# A nanobody against the UPF0311 protein ASE78_17960

Target, the bacterial UPF0311 protein ASE78_17960: MSALTLASLPAPLRSIATQPLFAMRFDVRGPENVGATPGADRRIGVITGGRFEGERLRGEVLDGGSDWQSVRRDGSWTLDVRVVLRTDDGALIGMTYGGVRRGPPEILAALARGEDVDPASYYFRSNPVFETASEKYAWLNGILAIGTGHRFPDGPLYSIFEVL

Starting nanobody, numbered sequentially along the chain: QVQLQESGGGLVQAGGSLRLSCAASGSSISSNYVGWYRQAPGKQRELLASISSVFVIYYADSVKDRFTISRDNAKNTVYLQINSLKPEDTAVYYCNSANFWDGGPVYTYWGQGTQVTVSS

The predicted pose of the binder on its target:
């Protein structure tokens, strides 16, 4: 009797493939330290701009987004981001994502100080979703995405992938 | 807009102890990572210990079991208890406070340092 395992599933259900979507960076003001609330140790960044660049779309991150991060009791972080993207040809795309950042305490402390650390030394992943009324970019409404990111000394940079 | 002032250093005989303090003014550091560093002449500055806003603590292997970091957010102060001191612990000791979130620009603040000298 085989157990329910990934290996026992039909081939399309055994793995997930991705392809590049775009790189993205934010311009951020803050953090606004709301602090230790009953529900979260809350930090809020105001996203004032940025850019994204990929083969199929590129453009700017609009002023007015935010990143609602929390610090959990084990020192890991979660993200809750909402932004609007504007493509170079004028389409508007809503983008939202959660995320998790965790790693060894000394690596997280180094990141907090703005030191340049190896991106492979910690875990930073996000799950973007998109919405748009643009006919050209409507395919974004029908996908899921996954991202990895890294905090450079001058701010975060993300690499976003379409889940196939 | 945060100023840090270390204190508690001095001359001590080997085997002795000191309690270093890092007092912050200007604004609260309760949401920040705070770390203690030291730098001996001709050496690179080394991280000894850090404490997060949620009291997650790191110690370098070189000082593990001899040094203890703590924070008192009501006094806006972080401490480093340094025990069983050896001549090789002689250095200027610095505290550093850094923003606790990594989504945007980094704001870091360093103190001026306090000298610890351990005689044999």

All structures and effects on binding below were computed, and none was confirmed by experiment.

## 1. Tyr107→His

With Tyr107→His in place in CDR3, predicted binding fell. The tyrosine had made no stable contact with the target, and the mutant could not be placed on the target with confidence, so contacts did not explain the loss. The starting sequence remained the working design.

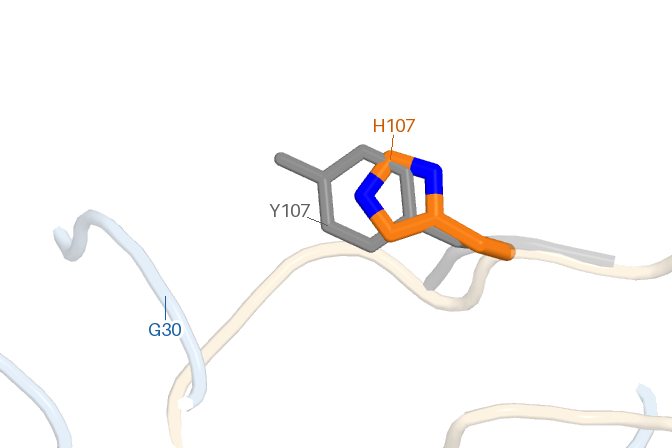
Tyr107→His near target Gly30, with the old side chain in gray, the new one in orange and target residues in blue. Each close-up shows one of several predicted models, with close polar atoms joined by dashes; the discussion ignores those that don't recur across predictions.

## 2. Ala98→Asp

Ala98→Asp, also in CDR3, weakened predicted binding. The alanine had rested against Ala112 in a target helix, and the mutant yielded no reliable complex. A carboxylate is costly to strip of water, and probably suited this small nonpolar contact poorly. Ala98 was kept.

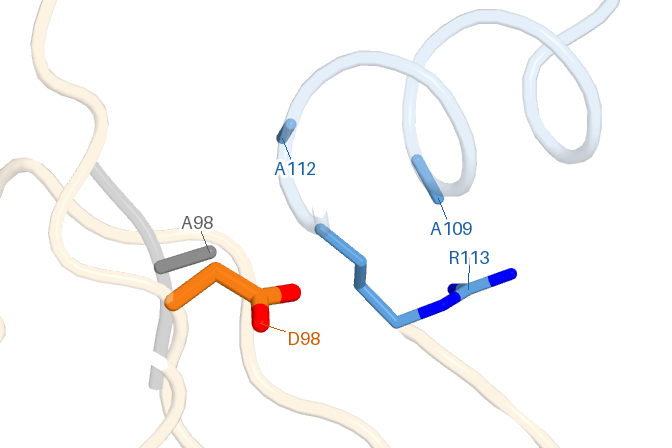
Ala98→Asp with target Ala109, Ala112 and Arg113.

## 3. Asn96→Glu and Val106→Trp

The mutant combining Asn96→Glu and Val106→Trp in CDR3 showed a predicted loss relative to the working design. Asn96 had only grazed target Arg113, while Val106 had packed against target Arg113 and Gly114. The mutant's position was too uncertain to show whether glutamate paired with the arginine or the indole found room. Neither replacement could be blamed individually, and both were dropped.

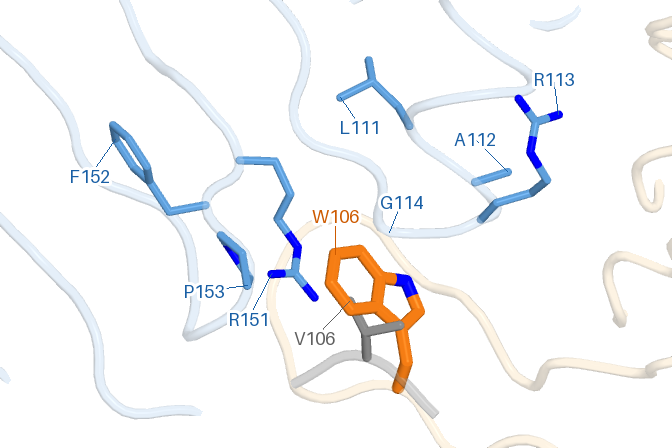
Val106→Trp with target Leu111 to Gly114 and Arg151 to Pro153.

## 4. Phe100→Ala

When Phe100→Ala was introduced in CDR3, the complex was predicted to be tighter. Alanine still touched target Trp77, as the phenyl ring had, although binder Ser53 lost its hydrogen bond to target Asp41. The contacts alone did not account for the gain, but the ring may have been too bulky for the loop to settle comfortably. This mutant became the working design.

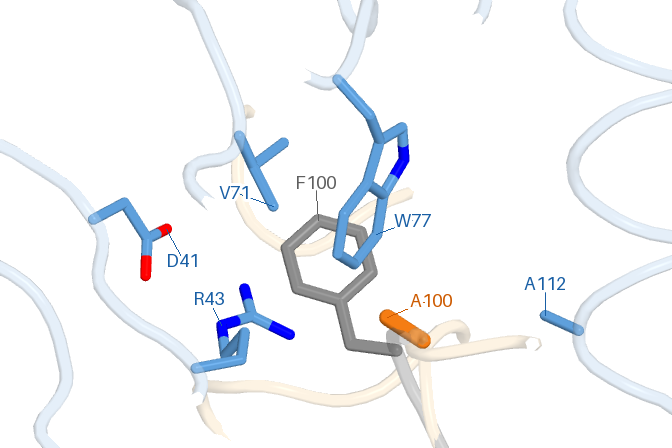
Phe100→Ala with target Asp41, Arg43, Val71, Trp77 and Ala112.

## 5. Val54→Leu and Ala98→Arg

For Val54→Leu in CDR2 together with Ala98→Arg in CDR3, the predicted verdict was a large loss. Val54 had lain against target Val71 and Arg73, and Ala98 against target Ala112 and Arg113. No dependable binding geometry emerged for the mutant. Both replacements added bulk at existing contacts, and one brought a positive charge near Arg113, so either could have been responsible. The pair was discarded.

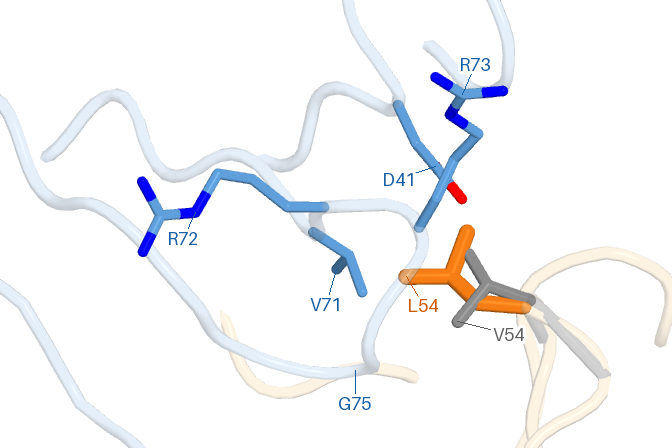
Val54→Leu, with the mutant laid onto the earlier design's pose, near target Asp41, Val71, Arg72, Arg73 and Gly75.

## 6. Asp102→Asn

Carrying Asp102→Asn in CDR3, the nanobody was expected to bind about as well as before. Aspartate had formed a salt bridge with target Arg101 and touched target Arg151. The neutral amide hydrogen-bonded to Arg101 instead and packed against target Leu79 and Phe124, while its backbone bonded to target Gln69. Other contacts shifted in both directions. The charge therefore seemed dispensable, but without a gain the working design retained Asp102.

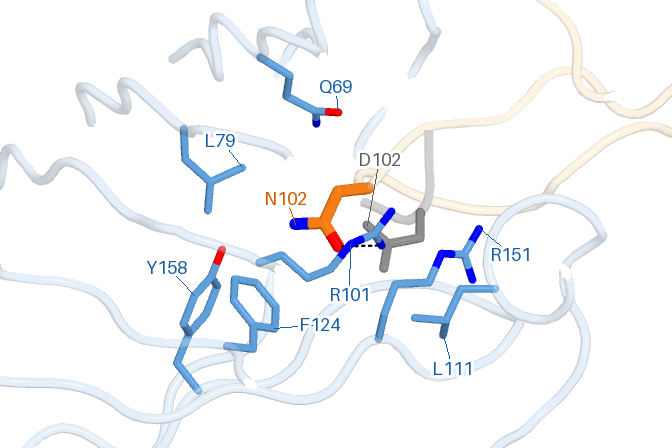
Asp102→Asn with target Gln69, Leu79, Arg101, Phe124 and Arg151.

## 7. Asn32→Leu

With Asn32→Leu in CDR1, predicted binding fell sharply. Asn32 had no persistent partner on the target, and the mutant's placement was unreliable, leaving no contact to explain the result. The asparagine may have helped shape the loop between binder Ser31 and Tyr33, both of which touched the target. It was retained.

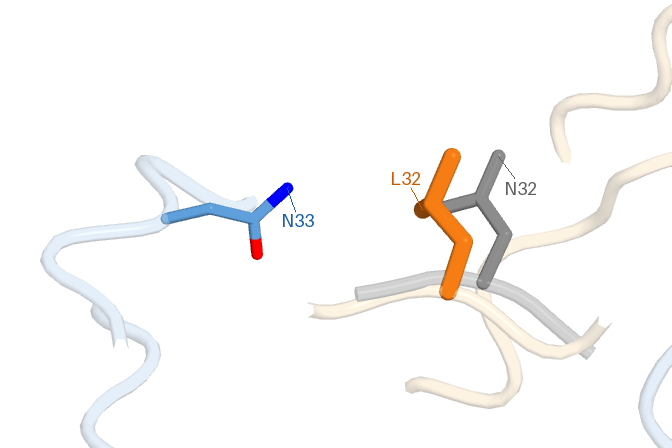
Asn32→Leu near target Asn33.

## 8. Tyr33→Asp and Ala100→Phe

The predicted consequence of Tyr33→Asp in CDR1 with Ala100→Phe in CDR3 was weakened binding. Tyr33 had covered Leu108, Ala109 and Ala112 of the target helix, whereas aspartate reached only Ala112. The restored Phe100 touched target Trp77, Arg101, Leu111, Ala112 and Arg151, and its backbone bonded to target Arg43. Meanwhile, binder Ala98 and Val106 lost contact with target Arg113. Phenylalanine had already fared worse than alanine here, so the loss could not be assigned to Asp33 alone. Neither replacement was kept.

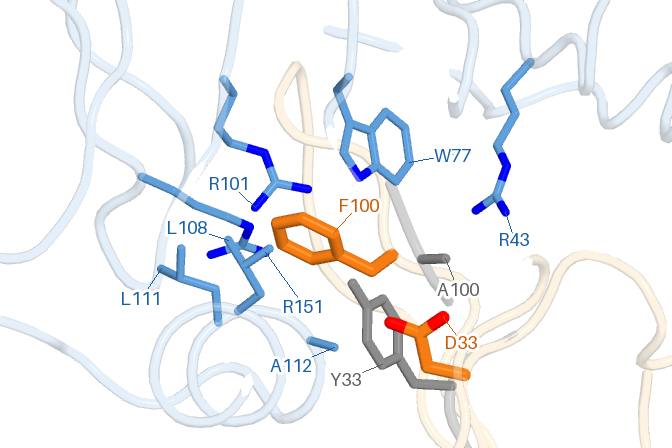
Tyr33→Asp and Ala100→Phe with target Arg43, Trp77, Arg101, Leu108, Ala112 and Arg151.

## 9. Ala100→Gly

Examined for binding, the Ala100→Gly mutant gave a predicted gain over the working design. The alanine's contact with target Trp77 gave way to a hydrogen bond between the backbones of Gly100 and target Ala112. Binder Tyr33 now hydrogen-bonded to Trp77, and binder Trp101 touched target Asp67. Having no side chain and more backbone freedom, glycine plausibly let the loop and its neighbors fit more closely. Gly100 entered the working design.

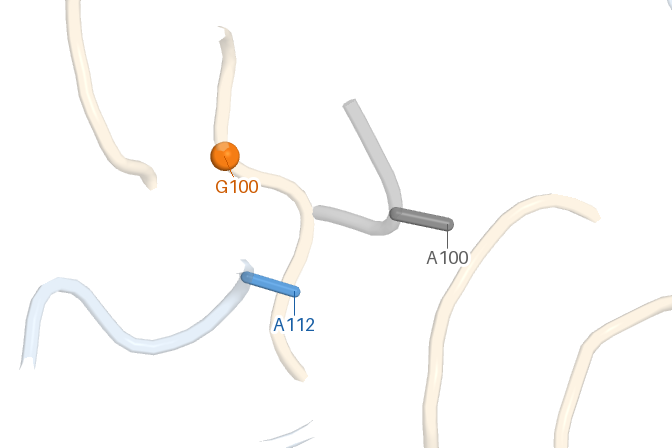
Ala100→Gly, with the old binder laid onto the new pose, beside target Ala112.

## 10. Tyr33→Asp

When Tyr33→Asp was introduced on its own, the modelled complex was weaker. Aspartate again touched only target Ala112, giving up the tyrosine's packing against Leu108 and Ala109 and its hydrogen bond to Trp77. Binder Trp101 also lost contact with target Ile44 and Asp67. A short, charged side chain apparently could neither cover the nonpolar helix face nor reach the indole. Tyr33 stayed.

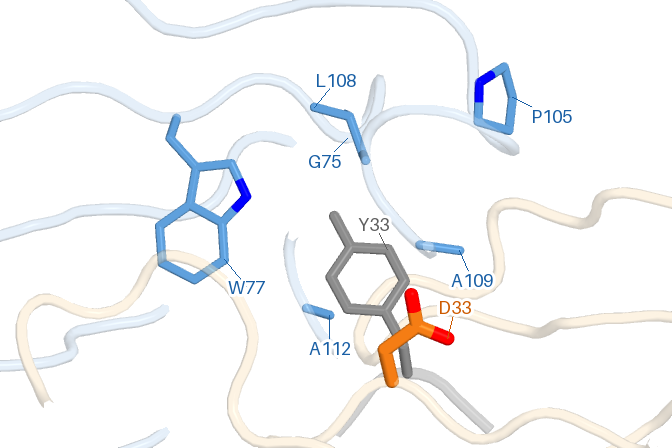
Tyr33→Asp with target Trp77, Pro105, Leu108, Ala109 and Ala112.

## 11. Tyr58→Glu

For Tyr58→Glu in CDR2, the computed verdict was a large loss. The tyrosine had packed against Glu106 in the target helix, and the mutant could not be positioned reliably. Exchanging an aromatic surface for a carboxylate beside another carboxylate probably removed packing and added repulsion. The replacement was rejected.

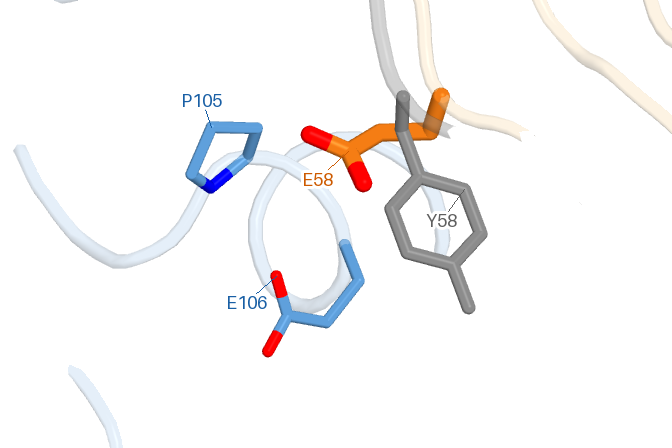
Tyr58→Glu with target Pro105 and Glu106.

## 12. Gly100→Leu

Bearing Gly100→Leu, the nanobody was predicted to bind much less readily. Leucine packed against target Trp77, but the backbone bond to target Ala112 disappeared, as did the bond from binder Tyr33 to Trp77. Binder Trp101 traded target Ile44 and Asp67 for Gly30 and Trp77. As with phenylalanine, a bulky side chain seemed to cost more in fit than it returned in hydrophobic contact. Gly100 was kept.

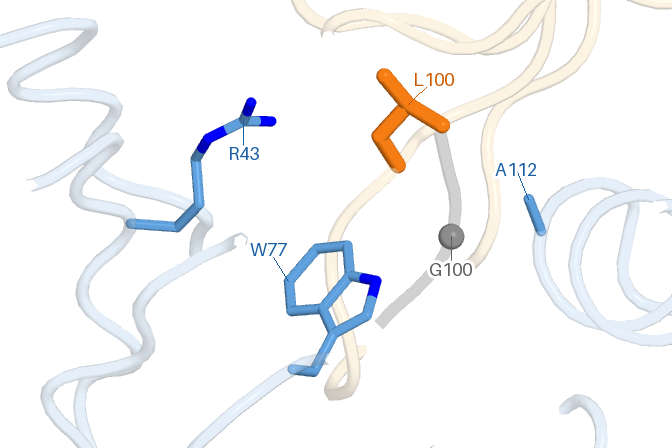
Gly100→Leu, with the old binder laid onto the new pose, near target Arg43, Trp77 and Ala112.

## 13. Asn99→Leu and Thr108→Asn

With Asn99→Leu and Thr108→Asn together in CDR3, predicted binding rose markedly. Position 99 exchanged a hydrogen bond to target Asn33 for packing against Pro31, a nonpolar loop residue well suited to leucine. Binder Ser31 took up hydrogen bonding to Asn33. Where Thr108 had only brushed target Arg113, asparagine packed against it and bonded to its backbone.

The backbone of Gly100 also switched partners from target Ala112 to Arg43, suggesting that the Ala112 bond had not been essential. The credit could not be divided between the replacements, and both joined the working design.

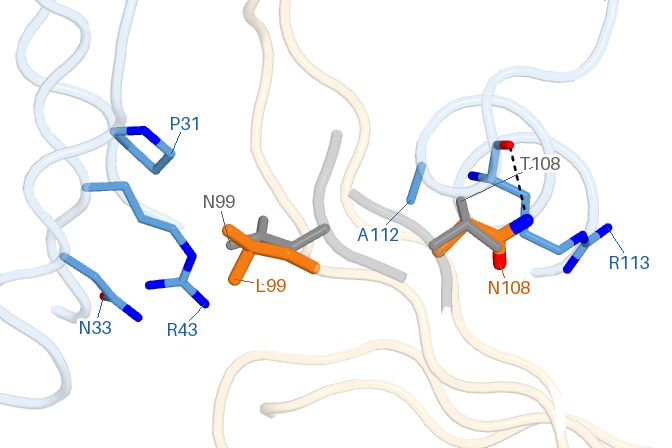
Asn99→Leu and Thr108→Asn with target Pro31, Asn33, Arg43, Ala112 and Arg113.

## 14. Gly103→Trp

Gly103→Trp in CDR3 led to weakened predicted binding. Glycine had made a backbone hydrogen bond to target Arg151. Tryptophan lost that bond, but packed against target Phe124, His150, Arg151, Pro156 and Tyr158 and hydrogen-bonded to Tyr158. The broader contact surface gave no hint of the loss; the loop may have needed a backbone conformation that glycine adopts more easily. Gly103 remained.

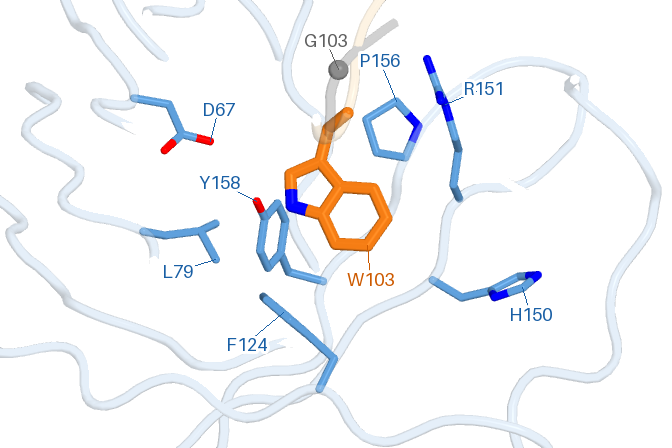
Gly103→Trp with target Phe124, His150, Arg151, Pro156 and Tyr158.

## 15. Tyr33→Phe and Gly100→Tyr

For the mutant with Tyr33→Phe and Gly100→Tyr, the predicted result was a large loss relative to the working design. Lacking the hydroxyl, Phe33 made no bond to target Trp77, and it kept Ala109 and Ala112 but lost Leu108. Tyr100 preserved the backbone bond to target Arg43, packed against target Trp77, Arg101, Leu111, Ala112 and Arg151, and hydrogen-bonded to Arg101. Binder Asn96 and Ala98 lost contact with target Arg113. The outcome was consistent with a penalty for bulk at position 100, but did not isolate the value of the Tyr33 hydroxyl. Both replacements were set aside.

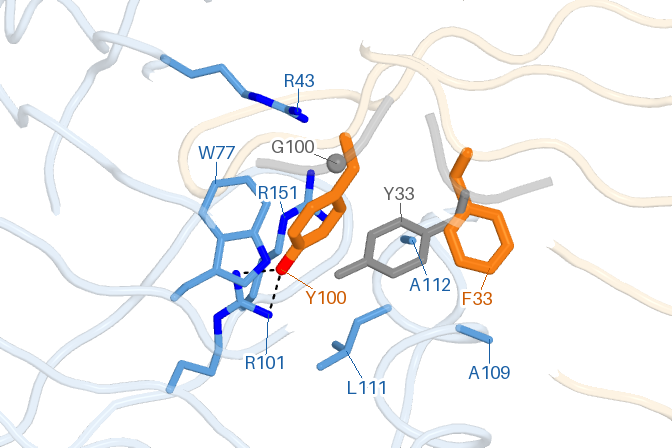
Tyr33→Phe and Gly100→Tyr with target Arg43, Trp77, Arg101, Ala109, Ala112 and Arg151.

## 16. Tyr33→Leu

When Tyr33→Leu was introduced, the complex was predicted to be much weaker. Leucine touched only target Ala109, losing Leu108, Ala112 and the hydrogen bond to Trp77. Binder Trp101 also lost target Arg43, and binder Pro105 lost its backbone bond to target Arg151. Hydrophobicity alone thus appeared insufficient: neither leucine nor aspartate matched tyrosine's reach across the helix. The working design was unchanged.

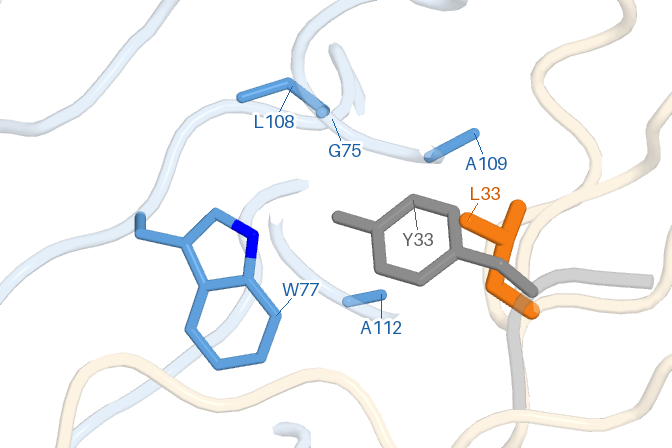
Tyr33→Leu with target Trp77, Leu108, Ala109 and Ala112.

## What the target wanted from a binder

The best design was mutant 13, which differed from the start by Asn99→Leu, Phe100→Gly and Thr108→Asn. Its interface was modelled with confidence, and its predicted binding was far stronger than that of the starting nanobody.

Final sequence: QVQLQESGGGLVQAGGSLRLSCAASGSSISSNYVGWYRQAPGKQRELLASISSVFVIYYADSVKDRFTISRDNAKNTVYLQINSLKPEDTAVYYCNSALGWDGGPVYNYWGQGTQVTVSS

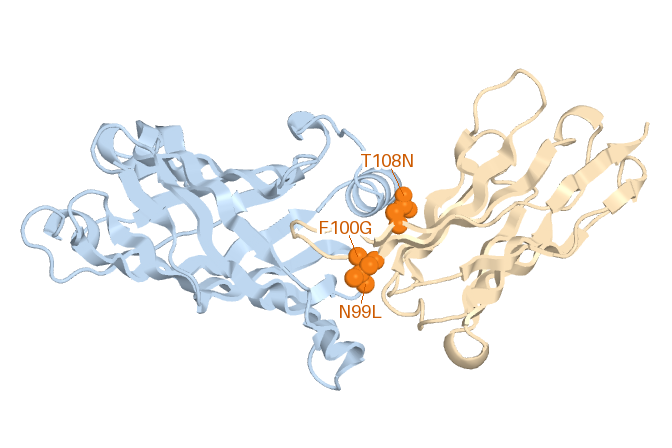
The whole final complex, with the target in pale blue, the binder in pale orange and the side chains that differ from the start as orange spheres.

Along the target helix, the predictions favored tyrosine at binder position 33, covering Leu108, Ala109 and Ala112 and bonding to Trp77. They also favored tyrosine over glutamate at position 58, against target Glu106, and alanine over aspartate at position 98, against target Ala112. Target Arg113 was held by binder Tyr37, Asn96, Ala98, Val106 and Asn108.

In CDR3, the predictions favored glycine at positions 100 and 103, whose backbones bonded to target Arg43 and Arg151, respectively. Nonpolar Leu99 against target Pro31 and the Asn108 amide at the Arg113 backbone were favored as a pair. Position 102 accepted either aspartate or asparagine beside target Arg101. Binder Trp101 lay against target Val28, Gly30, Pro31 and Arg43, and binder Val54 and Val56 met the target's Val71 to Asp74 stretch. These contacts helped form the interface, although none of those three binder residues was replaced on its own.

The predictions argued against acidic side chains at binder positions 33, 58 and 98, and against leucine at position 33. They also cautioned against treating residues without stable contacts, such as binder Asn32 and Tyr107 when they were tested, as free to change. Above all, they disfavored bulk at positions 100 and 103, even when the larger side chain touched more of the target.